# Fitting a minibinder to thaumatin-like protein

How does a small helical protein hold on to a surface that mixes charged, polar and oily groups? This site on thaumatin-like protein poses that problem across its strands and loops. Covering a nonpolar group generally pays, while covering a polar one strips away water whose hydrogen bonds need replacing.

The target sequence: MALIKSLSMFSLVLALSFTFTFTHAARFDITNRCSYPVWPASLPSGGGRQLNSGETWSLDVAPGTVNARIWGRTNCNFDGSGRGHCGTGDCGGALQCQLSGAPPTTLAEFSLNQPNNLDFYDISVIDGFNIPMGFSATSNGCPSLRCPADKCPDAYLFPADNTKTKSCPSGTNYSIVFCP

The starting minibinder, 71 residues long: ELEEEFEGMDEKERRRFFRMLLNMARILEEQGVEVPKPLLTPEEYRDAMENGDREAFRRVVRAYDAAVAAQ

Co-folded model of the target and the binder:
């Protein structure tokens, strides 16, 4: 529908009601419960930052985002311009990741607002394991995933590990916890 | 728009995307939702997964776009 040009306040309220049918971003709360700093990274949007023990980083992820992943980097050192290196999960030496991290990387993988009004999510250690991870939806009834160690049963261990992807009705928010 | 993003993906990203689409299709079918599937033989699926067959990936992307448009 084009922009509303109505002079009626009643018509404006009705037009705003119709706009409420658009999907909204999902909030991802990323919490570091490790005793050491983590540098979370997020693709295709979000980039990356340092996240000290006990801190939370909240991201809004656009509706319809696909092939997304969040991971943690360890033992990073960055200069004031955001260039440096991480011991694990390094993305070309950038604080603000624009490409996938170098293995090992424990991955939270997700795609939002897919057919049948579903989000899909998993933890994957196909690219290795570097940090324990929890990944859960905030809405009731959706599976919570936990990978406290390498080869954890909740994670993808190999590409055809097909029972590991879970679904949740779209419109929920998510929590990712390092060292859950 | 997806075809342009797909052309920018490296091989590892394309394999991750393809795995994600296959698993999503499987889950939707288990829930009784018919999802348009790419018209690929098992061998073409294997070529797309292992060999980066760009035309097979384009067919998968088109099937995915059709499924998204239907919701």

Nothing here is measured in a lab: every structure is computed, and every effect is judged from the predicted interface. Each variant makes one replacement in the incumbent, the best binder so far, and is compared with it.

## Y to I at position 64

Would the variant with Y to I at position 64 outcompete the starting design for the target? No, it is predicted to lose, and Y64 stays.

On binder helix 4, Y64 lies against target Q114 and hydrogen-bonds to it. Isoleucine, shorter and without a hydroxyl, makes no lasting contact. Other contacts shift too, with binder L28 leaving target P115 and F120, so the cost may include disturbed packing nearby.

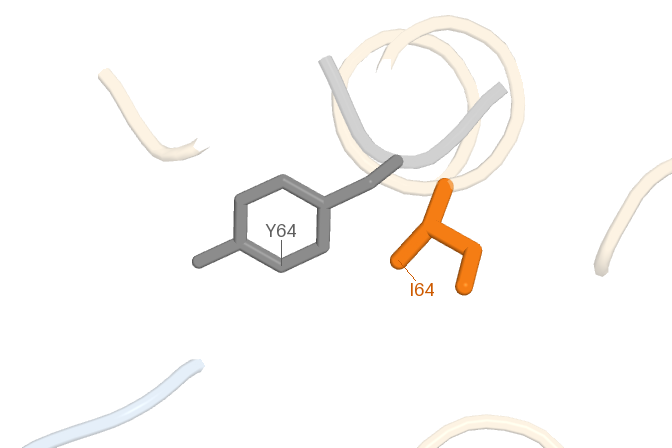
Y to I at position 64, with the old binder laid onto the new pose, the old side chain gray and the new one orange; target residues, otherwise blue, are too distant to be drawn. Throughout, dashed lines are the polar contacts of just the one model drawn; only those that persist from model to model count as bonds in the text.

## I to F at position 27

After I to F at position 27, does the binder hold the target more or less avidly? Apparently neither; predicted binding looks unchanged, and I27 remains.

From helix 2, isoleucine rests on target F120 and T165. Phenylalanine keeps F120 and trades T165 for target L118 and S167. This patch seems to accept either hydrophobic shape.

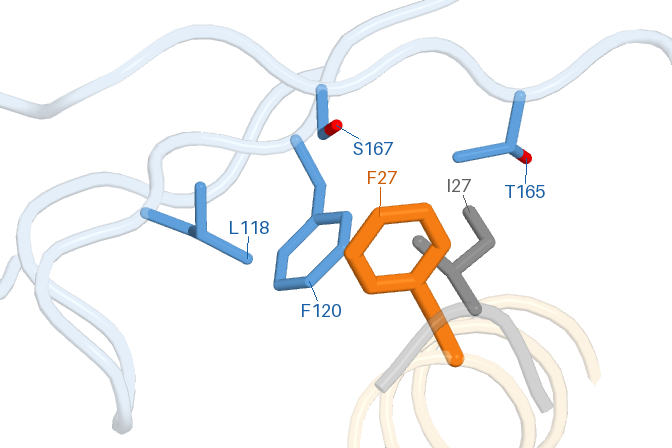
I to F at position 27, with target L118, F120, T165 and S167.

## K to H at position 12

Hypothetically, would K to H at position 12 make binding worse or better? Neither, by the prediction, so K12 is retained.

This helix 2 lysine forms a salt bridge with target D127. Histidine, usually uncharged, offers the same aspartate a hydrogen bond. A full positive charge appears unnecessary here.

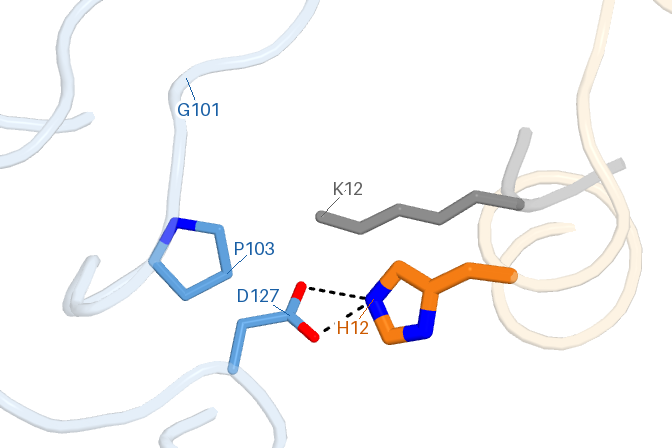
K to H at position 12, with target G101, P103 and D127.

## E to A at position 13

Would E to A at position 13 let the variant outcompete the incumbent? Plausibly not; the two are evenly matched as modelled, and E13 stays.

The helix 2 glutamate pairs with target R69, whereas alanine only grazes target N67. Binder F17 and M20 pick up contacts with target V66 and F110, respectively. These may compensate, or the salt bridge may be worth little in competition with water.

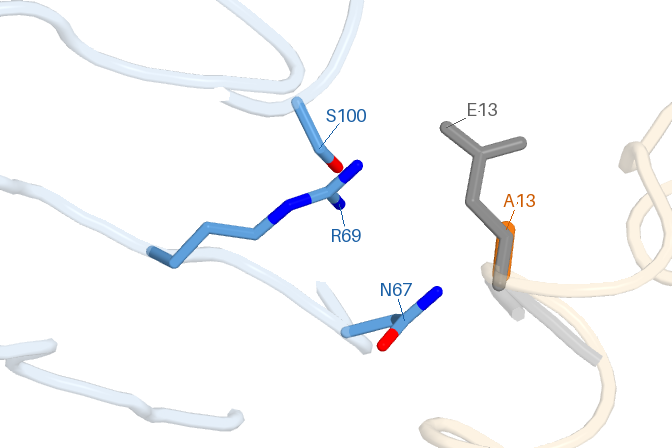
E to A at position 13, with target N67, R69 and S100.

## M to W at position 24

After M to W at position 24, is the target bound more or less avidly? Less avidly, the prediction suggests, so the incumbent keeps M24.

Methionine reaches from helix 2 to target Q114 and F120. Tryptophan lies on target P115 and F120 instead, and binder L28 loses its own contact with F120. The rigid double ring may crowd a space that flexible methionine fits, a cost that new contacts elsewhere along the helix do not repay.

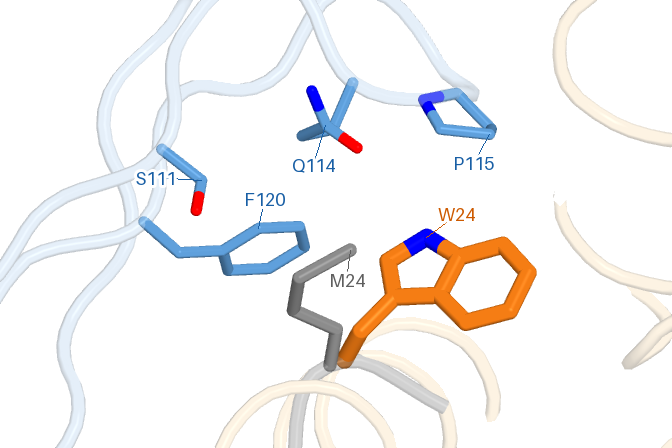
M to W at position 24, with target S111, Q114, P115 and F120.

## R to Q at position 16

Would R to Q at position 16 make this a worse binder or a better one? Neither, as computed, and R16 remains.

On helix 2, arginine forms salt bridges with target E109 and D127, but also sits near the positive target R69. Glutamine only brushes these residues. Removing attraction and repulsion together may leave the balance about where it was.

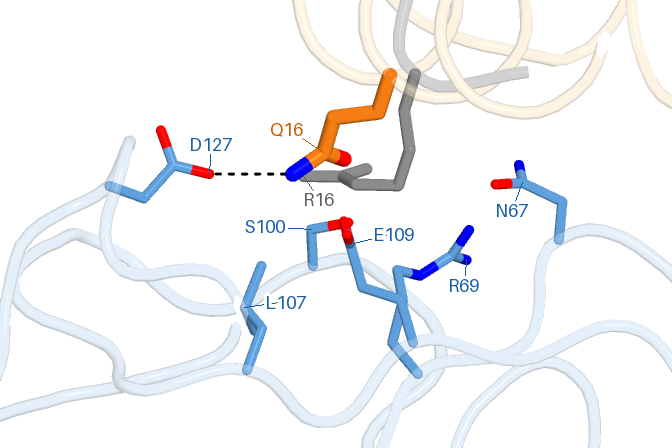
R to Q at position 16, with target N67, R69, E109 and D127.

## V to R at position 68

Would the variant with V to R at position 68 outcompete the incumbent? Yes, by a large predicted margin, and it becomes the incumbent.

Valine on helix 4 scarcely reaches target Q114 and P115. Arginine settles against P115, a reminder that its long hydrocarbon stem can serve as a packing surface. Elsewhere, binder R16 gains a hydrogen bond to target N67, and binder M24 moves from target Q114 to S111. No new salt bridge appears, so the gain may reflect better seating overall, though these modest changes do not fully explain its size.

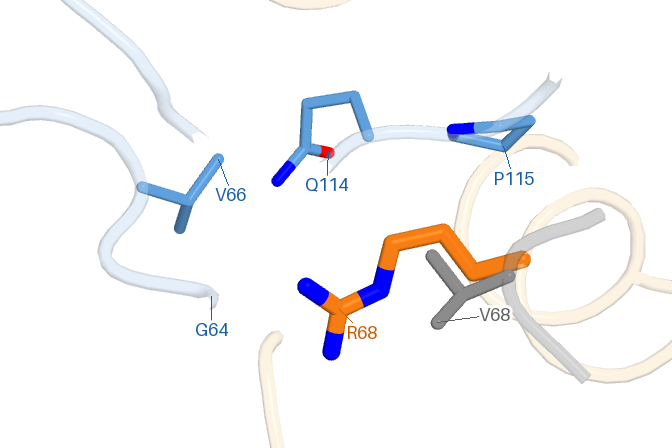
V to R at position 68, with target V66, Q114 and P115.

## A to V at position 67

After A to V at position 67, does the binder grip more or less avidly? More avidly, it seems from the prediction, and V67 joins R68 in the incumbent.

Alanine on helix 4 only skims target P115, while valine's extra methyl groups reach the ring. Proline offers a rigid nonpolar surface, and covering more of it plausibly accounts for the gain.

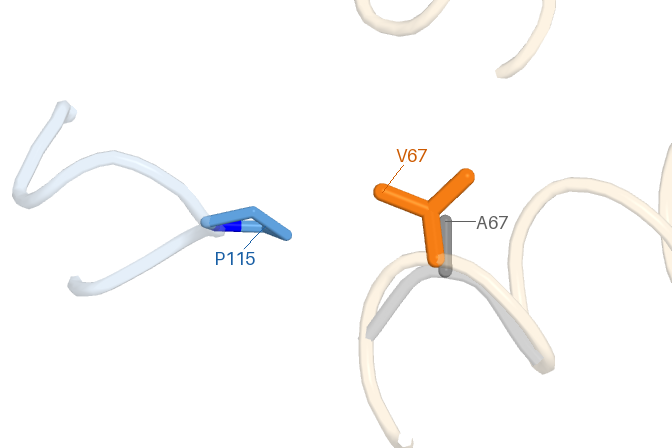
A to V at position 67, with target P115.

## F to Y at position 17

Hypothetically, would F to Y at position 17 weaken binding or strengthen it? Neither is predicted, so F17 stays.

Both rings extend from helix 2 to lie against target N67. Tyrosine's added hydroxyl finds no hydrogen-bond partner on the target, which may be why it adds nothing.

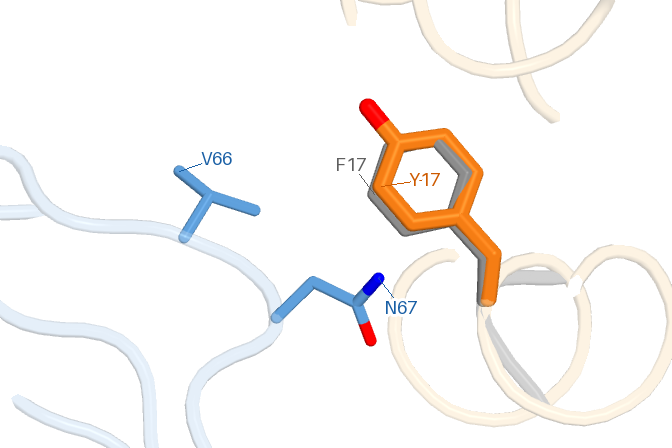
F to Y at position 17, with target V66 and N67.

## V to Y at position 33

Would a variant carrying V to Y at position 33 beat the incumbent to the target? No, it is expected to lose, and V33 is kept.

In a binder loop, valine touches target N116. Tyrosine reaches target P115 as well, but binder Q71 loses a hydrogen bond that it makes to the N116 backbone in the incumbent. The larger ring may disturb how its neighbours fit around this target loop, even while touching more of it.

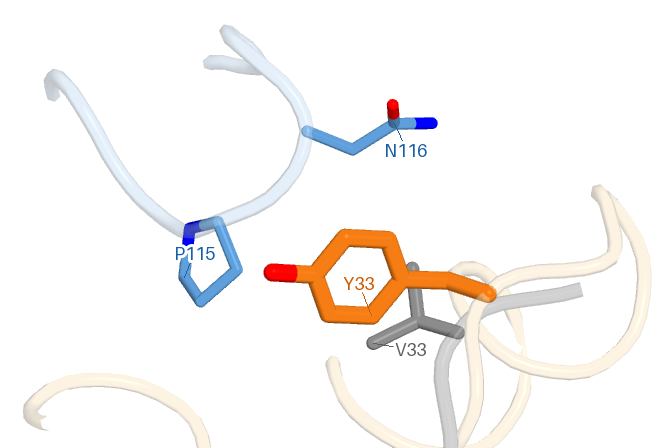
V to Y at position 33, with target P115 and N116.

## R to N at position 26

After R to N at position 26, is binding more or less avid? Apparently neither; the computed result is level, and R26 remains.

Arginine stretches from helix 2 to donate a hydrogen bond to the backbone of target N162. The shorter asparagine makes no persistent contact. That bond seems dispensable, perhaps because pinning a flexible side chain costs about as much as it returns.

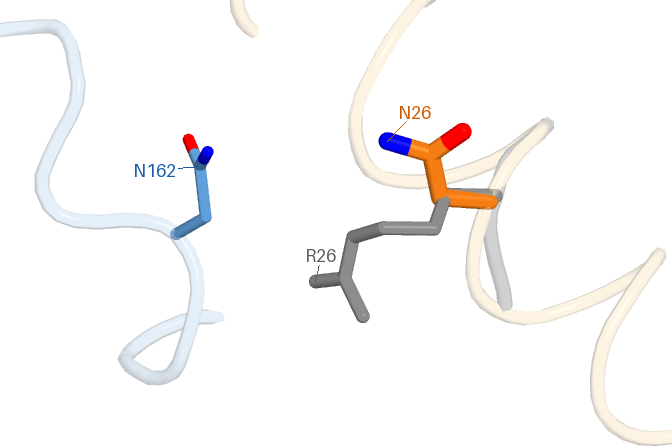
R to N at position 26, with target N162.

## Q to L at position 71

Would Q to L at position 71 leave the binder worse or better at holding the target? Worse, by the prediction, so Q71 stays.

At the binder's C-terminus, glutamine rests on target P115 and hydrogen-bonds to the backbone of target N116. Leucine preserves the packing, but its side chain cannot make the bond. Binder Y45 also loses its contacts with target P159 and A160, so the penalty could be local, distant or both.

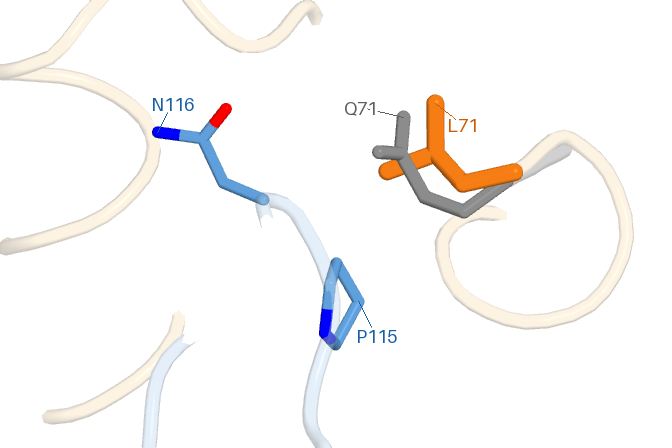
Q to L at position 71, with target P115 and N116.

## N to Q at position 23

Would the variant with N to Q at position 23 outcompete the incumbent? Plausibly not; they are predicted to be evenly matched, and N23 is retained.

This helix 2 asparagine hydrogen-bonds to target Y156. Glutamine, one carbon longer, bonds to target N162 instead and lies against it and target T165, apparently a fair exchange. Binder Q71 also loses its bond to target N116, which cautions against blaming the setbacks at positions 33 and 71 on that bond alone.

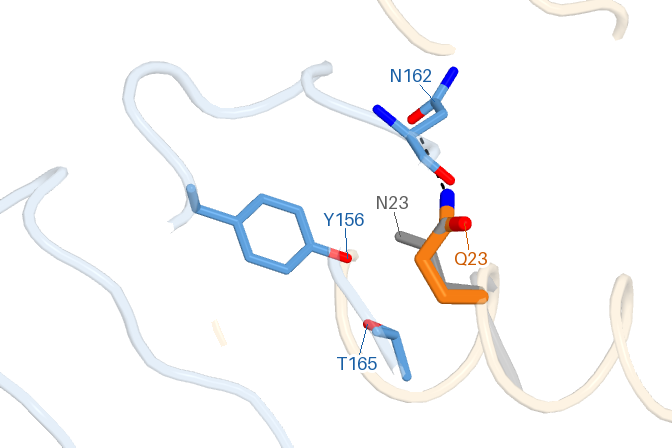
N to Q at position 23, with target Y156, N162 and T165.

## L to Y at position 22

After L to Y at position 22, does the binder engage the target more or less avidly? More avidly, as modelled, and Y22 is carried forward with V67 and R68.

Leucine on helix 2 has no regular contact with the target, and tyrosine merely grazes target N162. Its neighbours do more: binder N23 gains a hydrogen bond to N162, and binder Y45 on helix 3 comes to rest against it. The benefit may be indirect, with the ring helping to position those side chains.

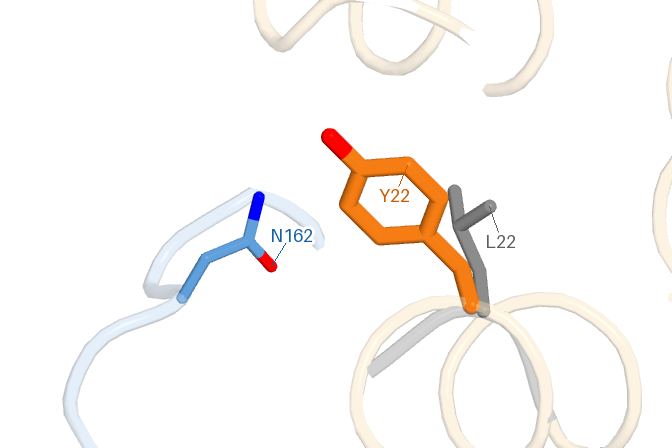
L to Y at position 22, with target N162.

## R to N at position 16

Hypothetically, would R to N at position 16 hurt binding or help it? Neither, according to the prediction, and R16 stays.

In this incumbent, arginine hydrogen-bonds to target N67 and the A68 backbone, pairs with target E109 and presses against the like-charged target R69. Asparagine only just reaches target D127, and the salt bridges of binder K12 and E13 vanish too. As with glutamine, the result suggests that this charged cluster contributes little on balance.

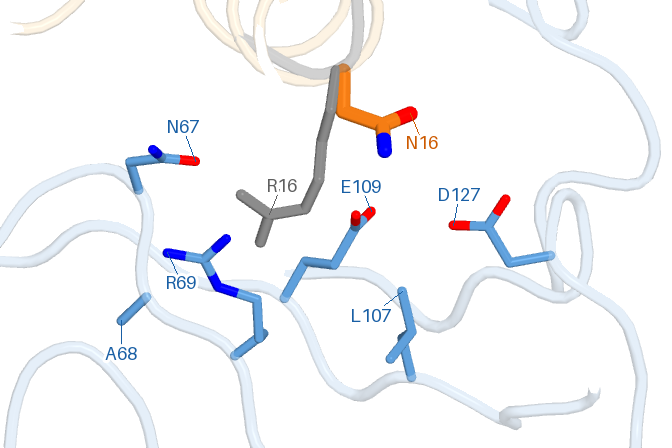
R to N at position 16, with target N67, A68, R69, E109 and D127.

## R to V at position 68

Would R to V at position 68, restoring the starting residue, outcompete the incumbent? Plausibly not; predicted binding is about equal, and R68 remains.

Valine now sits against target P115 as arginine does, although it scarcely reached that ring in the starting design. With V67 and Y22 present, the binder may be seated well enough for either residue to serve. A replacement's value can depend on the sequence around it.

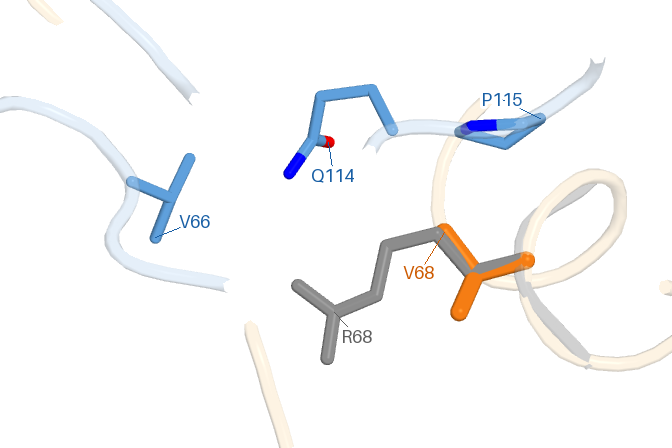
R to V at position 68, with target V66, Q114 and P115.

## M to T at position 20

After M to T at position 20, is the target held more or less avidly? Apparently neither; modelled binding looks unchanged, so M20 is kept.

Methionine on helix 2 leans on target N67, while the shorter threonine only brushes target N67 and S111. A nonpolar side chain against a polar amide may have little to lose.

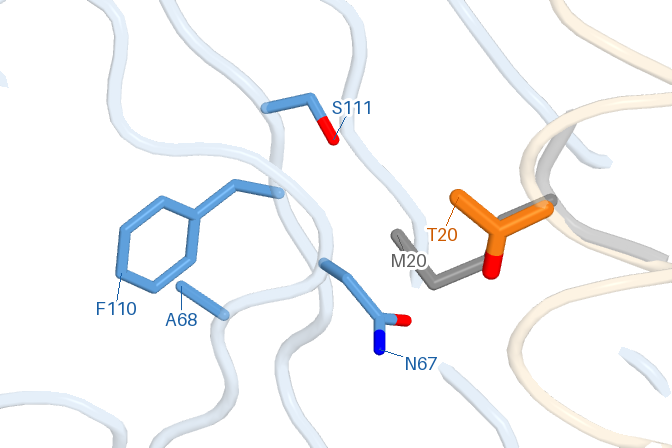
M to T at position 20, with target N67, A68, F110 and S111.

## M to Q at position 20

Would M to Q at position 20 make binding worse or better? Neither, as computed, and the incumbent stands.

Glutamine is close to methionine in length but makes only glancing contact with target N67 and E109. Binder R16 rearranges, giving up contacts with target N67 and R69 for a salt bridge with target D127. Together with threonine, this suggests that position 20 need not be hydrophobic.

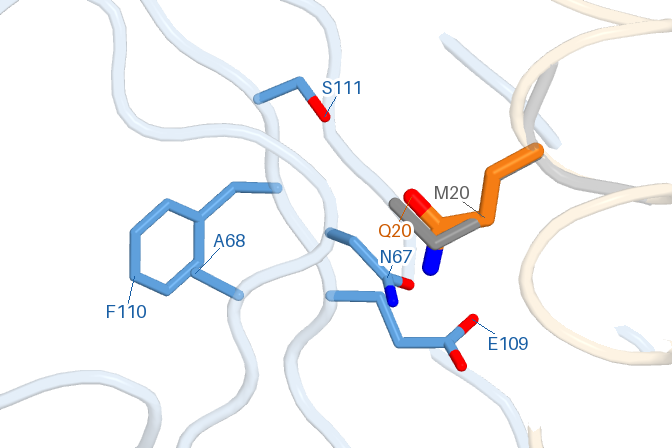
M to Q at position 20, with target N67, E109, F110 and S111.

## The resulting design and what the target wants

The best design overall: ELEEEFEGMDEKERRRFFRMLYNMARILEEQGVEVPKPLLTPEEYRDAMENGDREAFRRVVRAYDAVRAAQ

It carries L to Y at position 22, A to V at position 67 and V to R at position 68. It is predicted to bind far better than the start, and its interface is modelled with confidence.

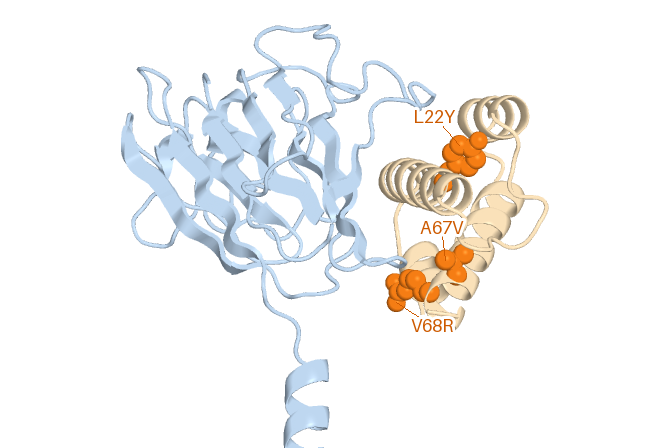
The whole final complex, with the target pale blue, the binder pale orange and the side chains that differ from the start as orange spheres.

The predictions favor a close fit around the target loop from Q114 to N116. On the binder, that means a tyrosine at 64 able to hydrogen-bond, valine over alanine at 67, and glutamine over leucine at 71. Position 68 should reach target P115: arginine brings a large predicted gain when introduced, though valine matches it once V67 and Y22 are present.

Along binder helix 2, hydrophobic M24, I27 and L28 cover target F120, with phenylalanine also accepted at 27. Tyrosine is favored at 22, possibly because it supports binder N23 and Y45 against target N162. Binder positions 12, 13, 16, 17, 20, 23 and 26 tolerate the single replacements tried, even those that remove salt bridges.

The predictions discourage bulky rings such as tryptophan at binder position 24 and tyrosine at 33, and the exchange of hydrogen-bonding side chains at 64 and 71 for purely aliphatic ones.